Q: The target is a DUF3467 domain-containing protein from Lentisphaerota, and the binder is a 64-residue minibinder with two helices.

Target sequence: MADTKEIYSDGIGQIHFTGGMVRIDFMTLQPTNEEGKPPVAESKARVIMPPQGFISAYNSMQQLLDKLVDAGLIKKNEQPQSSEDNWGNN

Starting binder: MIQLTPAGKRVLRGFLDQIRRVINEMIAFFQRKAAAGDRESIQMIRLLKALRRLFDQNKRRWVD

Modelled complex:
Amino acid sequence: MADTKEIYSDGIGQIHFTGGMVRIDFMTLQPTNEEGKPPVAESKARVIMPPQGFISAYNSMQQLLDKLVDAGLIKKNEQPQSSEDNWGNN
Amino acid sequence: MIQLTPAGKRVLRGFLDQIRRVINEMIAFFQRKAAAGDRESIQMIRLLKALRRLFDQNKRRWVD
């Protein structure tokens, strides 16, 4: 079995499409010297994949999210109640 | 039961906006290649437009 390289990341910072490839920058949150300022994202690693690889990865992530909803581990934001839940309606 | 904070919703919104921009940039790239005679790009454009439709529908599930 090939060794899996493990890299810690707090999440994806930027996604670019350049040279016919999708380039995903994974970032870490770094403290700042300024009082009261939130942490700033700093690029940690870049993963590069062809367009078809991105489409496949997107579908795999969507399937995982659907399973988490079905298992009751997360709640989707579809409750029709007030305007506080429609920040994504732009 | 997990709900996103206002700051968490803002971060999620920013991430979703980046994804949509990248999908549009990919479509534009392959449209230029198709216009230059690359017939294989036509199928990629169809796949990316289908992905964009799915993305917009899933956005409503999470942020609408």
């Amino acid at each position: 079995m090939a060794d899996t390289k493990e890299i810690y990341s707090d999440g994806i910072g930027q996604i670019h499409f350049t040279g016919g490839m999708v380039r995903i920058d994974f970032m870490t949150l770094q403290p700042t010297n300024e009082e009261g300022k939130p942490p700033v994202a700093e690029s940690k690693a870049r993963v590069i994949m062809p367009p078809q690889g991105f489409i496949s990865a997107y579908n795999s992530m969507q399937q995982l999210l659907d399973k988490l909803v079905d298992a009751g581990l997360i709640k989707k934001n579809e409750q029709p109640q007030s305007s506080e839940d429609n920040w994504g309606n732009n | 039961m997990i709900q996103l904070t206002p700051a968490g919703k803002r971060v999620l919104r920013g991430f979703l906006d980046q994804i949509r921009r990248v999908i549009n940039e990919m479509i534009a790239f392959f449209q230029r290649k198709a216009a230059a005679g690359d017939r294989e790009s036509i199928q990629m454009i169809r796949l990316l437009k289908a992905l964009r439709r799915l993305f917009d529908q899933n956005k409503r599930r999470w942020v609408d």

What is the site like?

A: It spans a target strand carrying Ile15 and Phe17, a helical surface from Pro51 to Val69, and a loop containing Lys76. All structures and binding effects here are computed predictions, not laboratory measurements. Each trial is compared with the parent, the best design so far.

Q: What does W62Y do, near the end of the binder's second helix?

A: Predicted binding is essentially unchanged, so the parent stays. Tryptophan lies against the target's Leu65, Val69, Ile74 and Lys76. The smaller tyrosine keeps only Leu65 and Lys76, apparently at little cost.

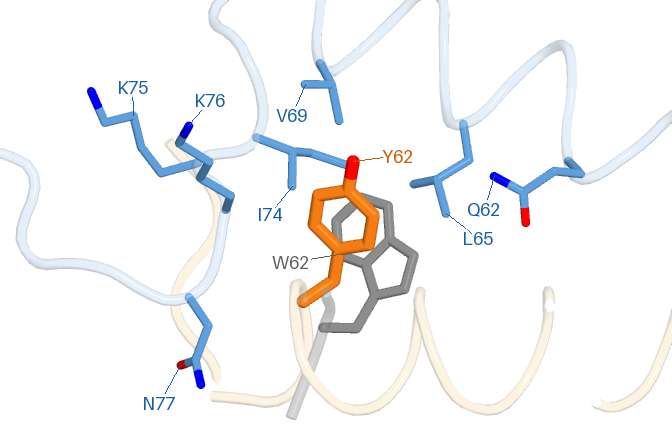
W62Y near target Leu65, Val69, Ile74 and Lys76, with the old side chain gray, the new one orange and target residues blue. Throughout, dashed lines are the polar contacts of just the one model drawn; the text counts only contacts that most of the models share.

Q: And K9R, in the first helix?

A: It ranks about the same and is not kept. Lysine rests against target Trp87, whereas arginine, also positive, hydrogen-bonds to target Asn77. One contact may simply offset the other.

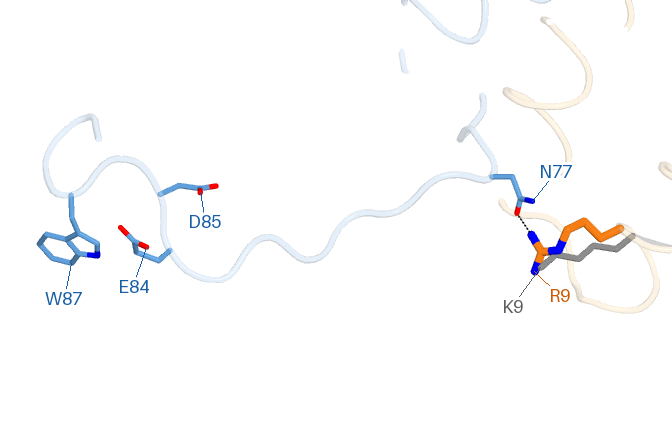
K9R with target Asn77, Glu84, Asp85 and Trp87.

Q: What about F15L, further along that helix?

A: Predicted affinity rises, and this becomes the parent. Phenylalanine touches Ile12 and Ile15 on the target strand, while leucine touches just Ile12. The contacts alone don't explain the gain, though a smaller aliphatic group may fit there more easily than a rigid ring.

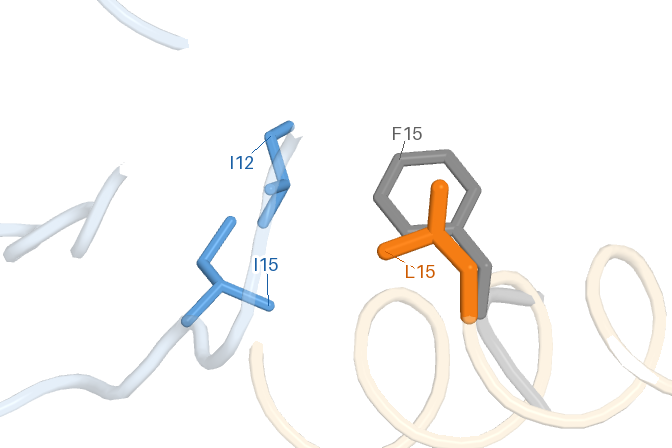
F15L beside target Ile12 and Ile15.

Q: How does F29R fare, late in the first helix?

A: It ranks worse, so binder Phe29 stays. Its ring lies against target Phe17 and Gly20, a surface that probably suits a flexible, charged side chain poorly. The arginine variant has no reliably predicted pose, so its contacts are unknown.

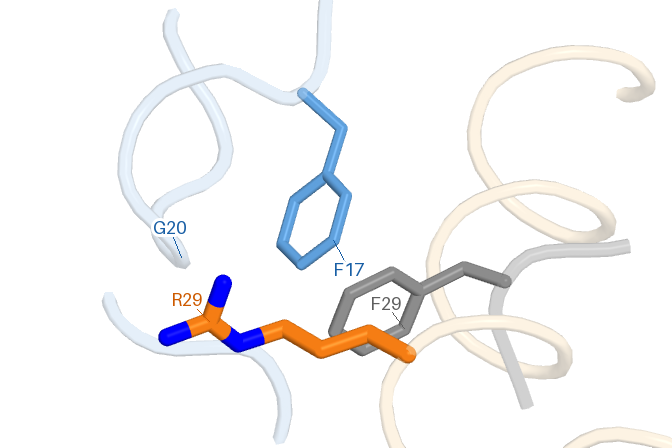
F29R with target Phe17 and Gly20.

Q: What happens with Q18H, midway along that helix?

A: The swap is expected to hurt and is dropped. Binder Gln18 leans on target Gln14 and hydrogen-bonds to the backbone of target Ile15. A histidine ring may lack the amide's reach and geometry, but the modelled placement is too uncertain to confirm that.

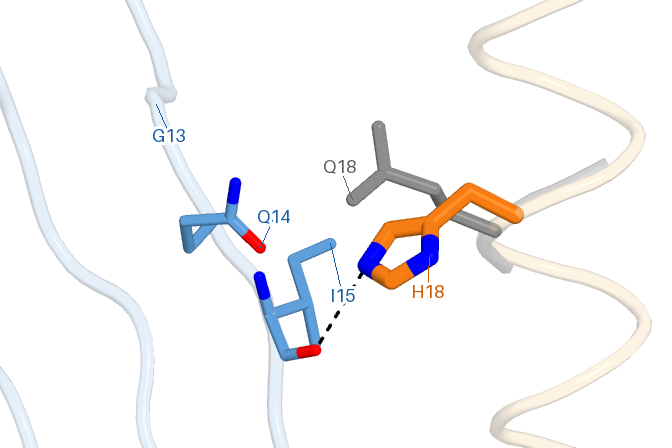
Q18H alongside target Gly13, Gln14 and Ile15.

Q: How does W62Y do on the parent carrying F15L?

A: It ranks about level, and tryptophan stays. Tyrosine retains target Val69 and Lys76 but gives up Leu65, Ile74 and a backbone hydrogen bond to Asn77. Elsewhere, binder Leu54 gains contact with target Tyr58.

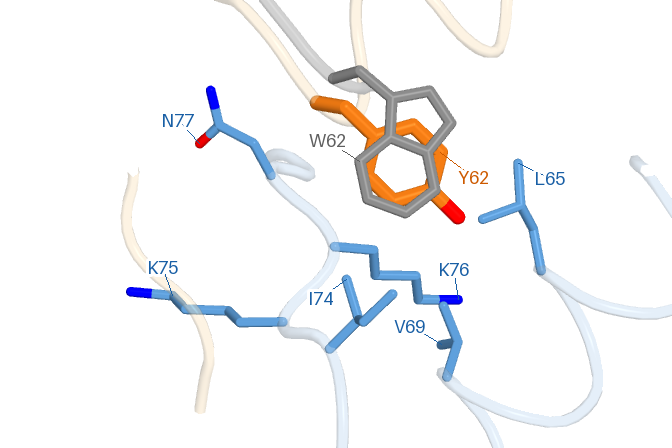
W62Y among target Leu65, Val69, Ile74, Lys76 and Asn77.

Q: What does F29W do?

A: Predicted affinity holds steady, leaving the parent in place. Tryptophan covers target Phe17 and Gly20 just as phenylalanine does. Taken with the arginine result, this suggests that an aromatic face is useful here and a larger one adds little.

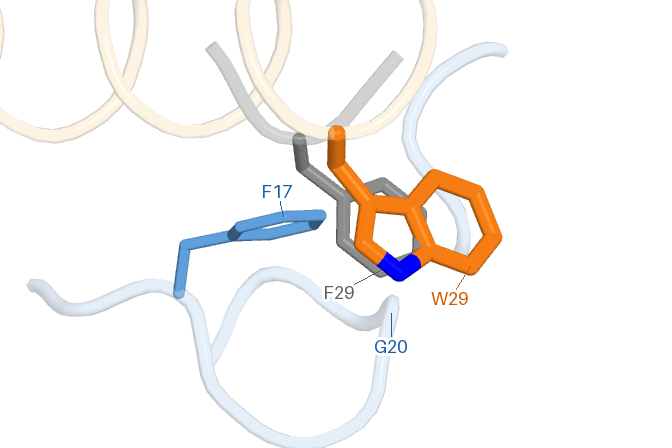
F29W beside target Phe17 and Gly20.

Q: And F30V, at the next binder position?

A: It underperforms in silico and is discarded. Phenylalanine reaches target Pro51, whose ring is a good partner for aromatics. Valine seems too short and makes no consistent target contact. A new contact between binder Val22 and target Val22 does not make up the difference.

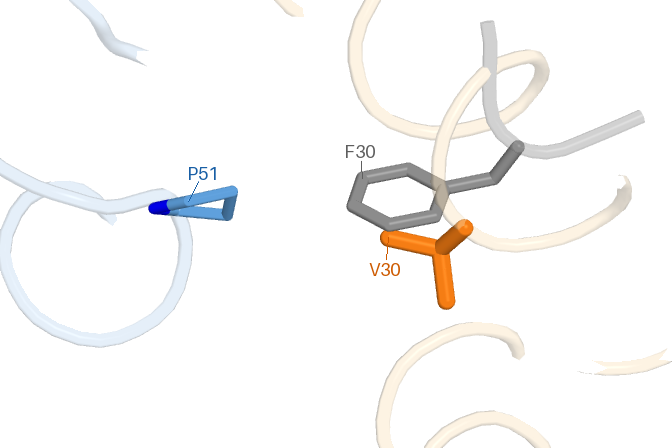
F30V with target Pro51.

Q: What comes of F55N, in the second helix?

A: Predicted binding is greatly improved, making this the parent. Phenylalanine only rests against target Tyr58, while asparagine both touches it and hydrogen-bonds to it. The first helix gains too: binder Gln18 bonds to the backbone of target Gly13, and binder Ile19 meets target Phe54 and Tyr58. The small amide may satisfy the tyrosine's hydroxyl while letting both helices settle closer.

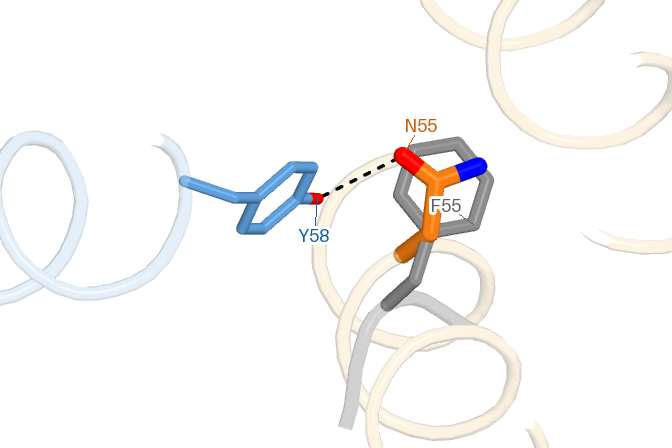
F55N beside target Tyr58.

Q: How about I19V together with F29Y, both in the first helix?

A: The pair ranks about the same, and neither is kept. Valine, one carbon smaller than isoleucine, loses target Ile15 but holds Phe54 and Tyr58. Tyrosine preserves the ring contact with target Phe17 and Gly20, and binder Arg61 comes to rest on target Lys76. The separate effects of the swaps are unknown.

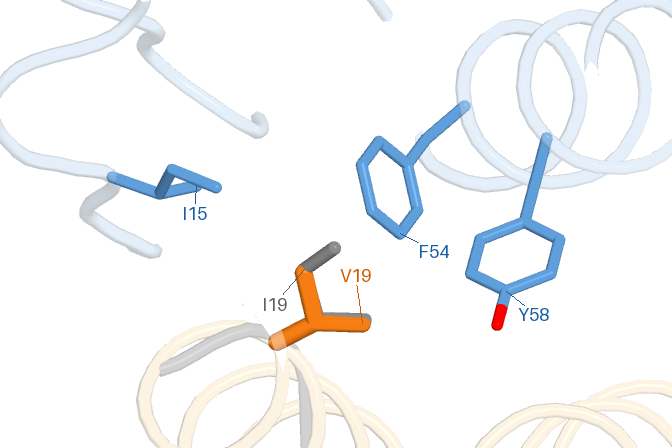
I19V with target Ile15, Phe54 and Tyr58.

Q: And I19W on its own?

A: Predicted affinity falls, so isoleucine stays. Tryptophan keeps target Ile15 and Tyr58 but trades Phe54 for Ile12. Binder Glu25 also loses target Phe17, although binder Gln18 gains packing with target Ile15 and binder Arg61 forms a salt bridge with target Asp66. The bulky ring may shift how the binder sits between strand and helix.

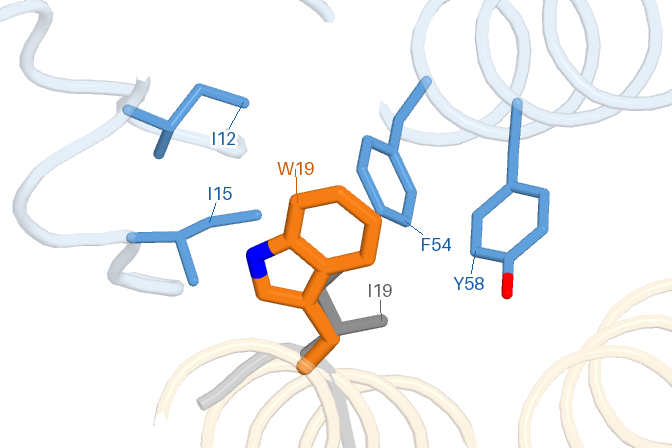
I19W among target Ile12, Ile15, Phe54 and Tyr58.

Q: What is the effect of W62F?

A: It is expected to make little difference and is not adopted. Phenylalanine still meets target Leu65, Val69 and Lys76, while losing Ile74 and Lys75. A single ring seems to cover enough of this patch.

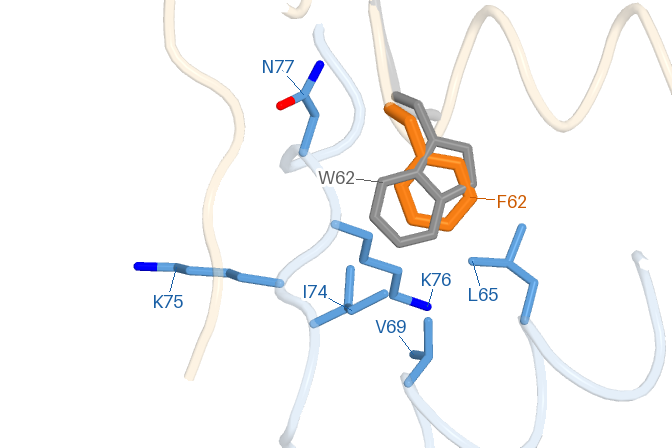
W62F near target Leu65, Val69, Ile74, Lys75 and Lys76.

Q: What about L15V, back in the first helix?

A: The ranking hardly moves, and leucine remains. Both side chains touch target Ile12, consistent with a modest aliphatic group being sufficient.

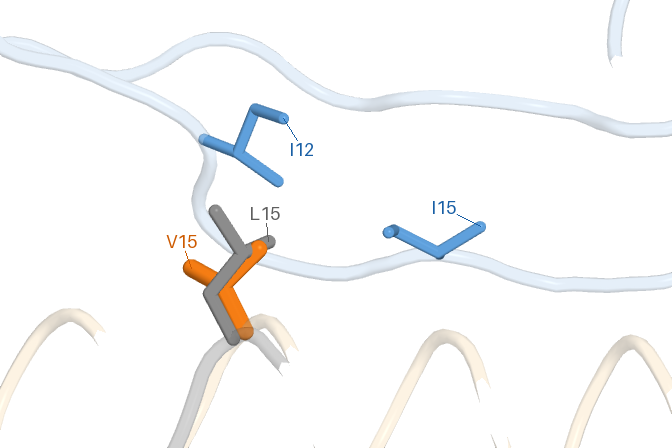
L15V beside target Ile12 and Ile15.

Q: How does N58L fare, in the second helix?

A: Predicted binding is sharply reduced, and the swap is rejected. Binder Asn58 hydrogen-bonds to target Tyr58 and Gln62. Leucine's side chain cannot, and it only grazes those two and Leu65. Binder Lys9 and Asp64 also lose their bonds to target Asn77, and binder Glu25 leaves target Phe17. New contacts from binder Gln18 to target Ile15 and binder Met44 to target Pro51 don't compensate. Since leucine is similar in size, the amide's bonding is probably what matters.

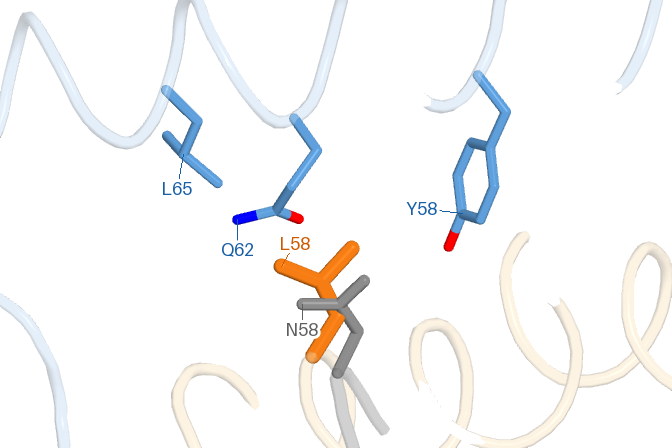
N58L with target Tyr58, Gln62 and Leu65.

Q: What about Q3E in the binder's opening loop, with M44S in its second helix?

A: Together they leave predicted binding about unchanged, so neither carries forward. Binder position 3 only brushes target Lys75, even with a negative charge. Serine gives up methionine's contact with target Gln52, and binder Asp64 loses its backbone hydrogen bond to target Asn77. Those contacts appear dispensable here.

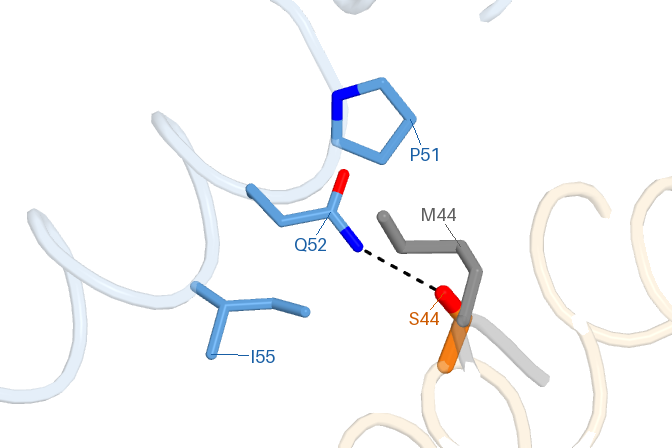
M44S near target Pro51, Gln52 and Ile55.

Q: And M1S at the binder's start, with R61D late in the second helix?

A: This pair outperforms the parent in silico and replaces it. Binder Arg61 puts a positive charge near target Lys76. Aspartate instead lies against that lysine and forms a salt bridge, keeping the backbone bond to target Asn77. At binder position 1, methionine touches target Gly72, Ile74 and Lys75, while serine touches Leu73 and Ile74. Binder Gln3 also settles against target Lys75. Turning repulsion into attraction is a plausible cause, but neither swap is tested alone.

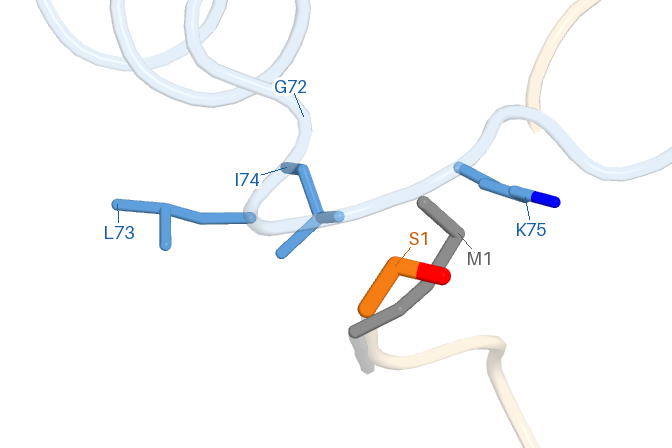
M1S alongside target Gly72, Leu73, Ile74 and Lys75.

Q: What does L54I do in the second helix?

A: It ranks alongside the parent, which stays. Isoleucine, branched nearer the backbone, keeps target Gln62 but loses Tyr58. Two new hydrogen bonds may offset that: one from binder Arg21 to the backbone of target Ile15, and a backbone bond from binder Trp62 to target Asn77.

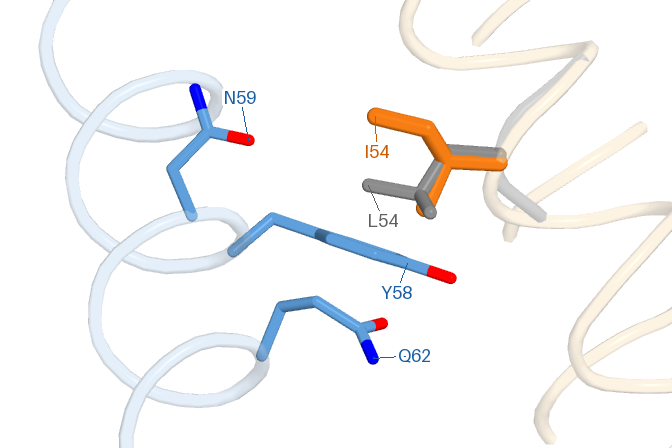
L54I with target Tyr58, Asn59 and Gln62.

Q: And L47M, earlier in that helix?

A: Predicted affinity is much the same, so leucine is retained. It skims target Gln52 and Ile55, and methionine skims only Ile55. The position seems too peripheral for this swap to matter.

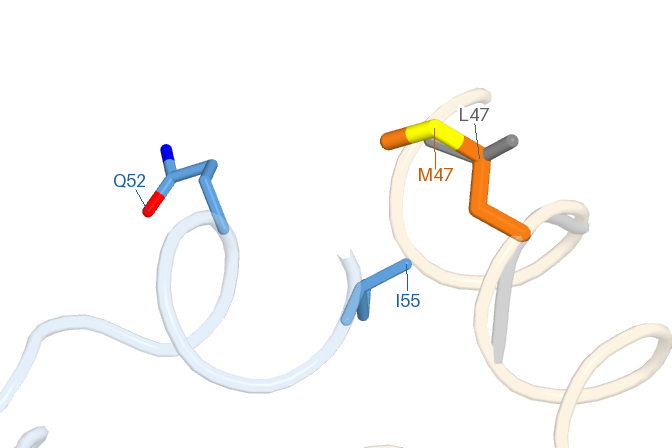
L47M near target Gln52 and Ile55.

Q: How does W62F do on the current parent?

A: Predicted binding is again unchanged, and tryptophan stays. Phenylalanine holds target Leu65, Val69, Ile74 and Lys76, losing only Lys75. This patch appears to accept all three aromatics tried.

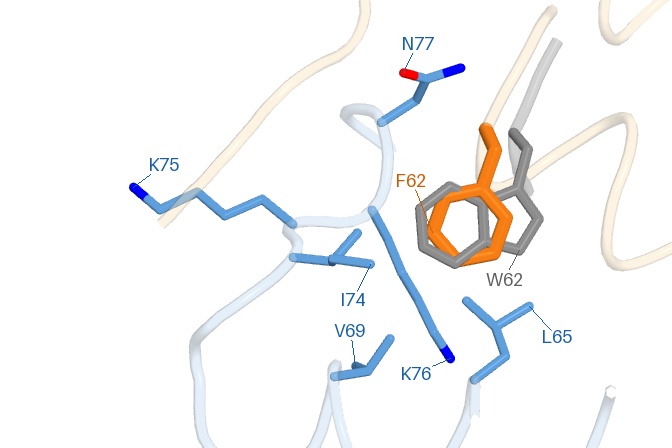
W62F among target Leu65, Val69, Ile74, Lys75 and Lys76.

Q: Which design ranks best overall?

A: The one carrying M1S, F15L, F55N and R61D. It ranks far better than the start and its interface is predicted with confidence, though whether it really binds is unknown.

Its sequence: SIQLTPAGKRVLRGLLDQIRRVINEMIAFFQRKAAAGDRESIQMIRLLKALRRLNDQNKRDWVD

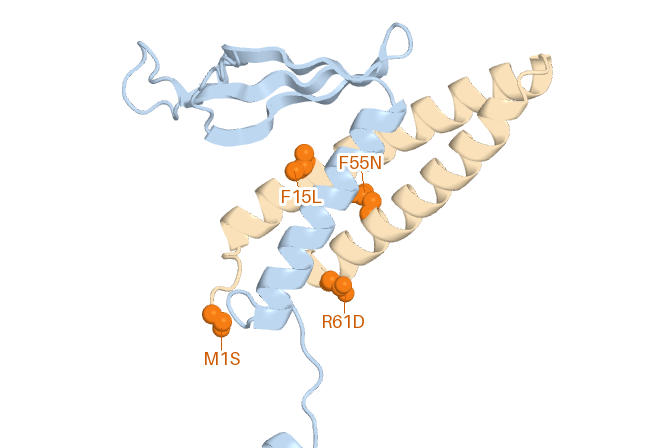
The final complex, with the target pale blue, the binder pale orange and the side chains changed by M1S, F15L, F55N and R61D as orange spheres.

Q: What does this target want from a binder?

A: The predictions favor well-placed amides within a largely hydrophobic interface. Binder Asn55 and Asn58 bond to target Tyr58, with Asn58 also reaching target Gln62, and these positions give the largest predicted effects. Binder Gln18 bonds to the target strand's backbone.

Around them, the predictions favor modest aliphatic side chains at binder positions 15 and 19, and aromatic rings at 29 and 30 against target Phe17 and Pro51. Any of the tested aromatics serves at binder position 62. Binder Val22, Met26, Leu48 and Leu51 add nonpolar packing, though no trial varies them. Binder Asp61 opposite target Lys76 is favored in combination with binder Ser1.

In the binder, the predictions argue against phenylalanine at 15 or 55, leucine at 58, histidine at 18, tryptophan at 19, arginine at 29 and valine at 30.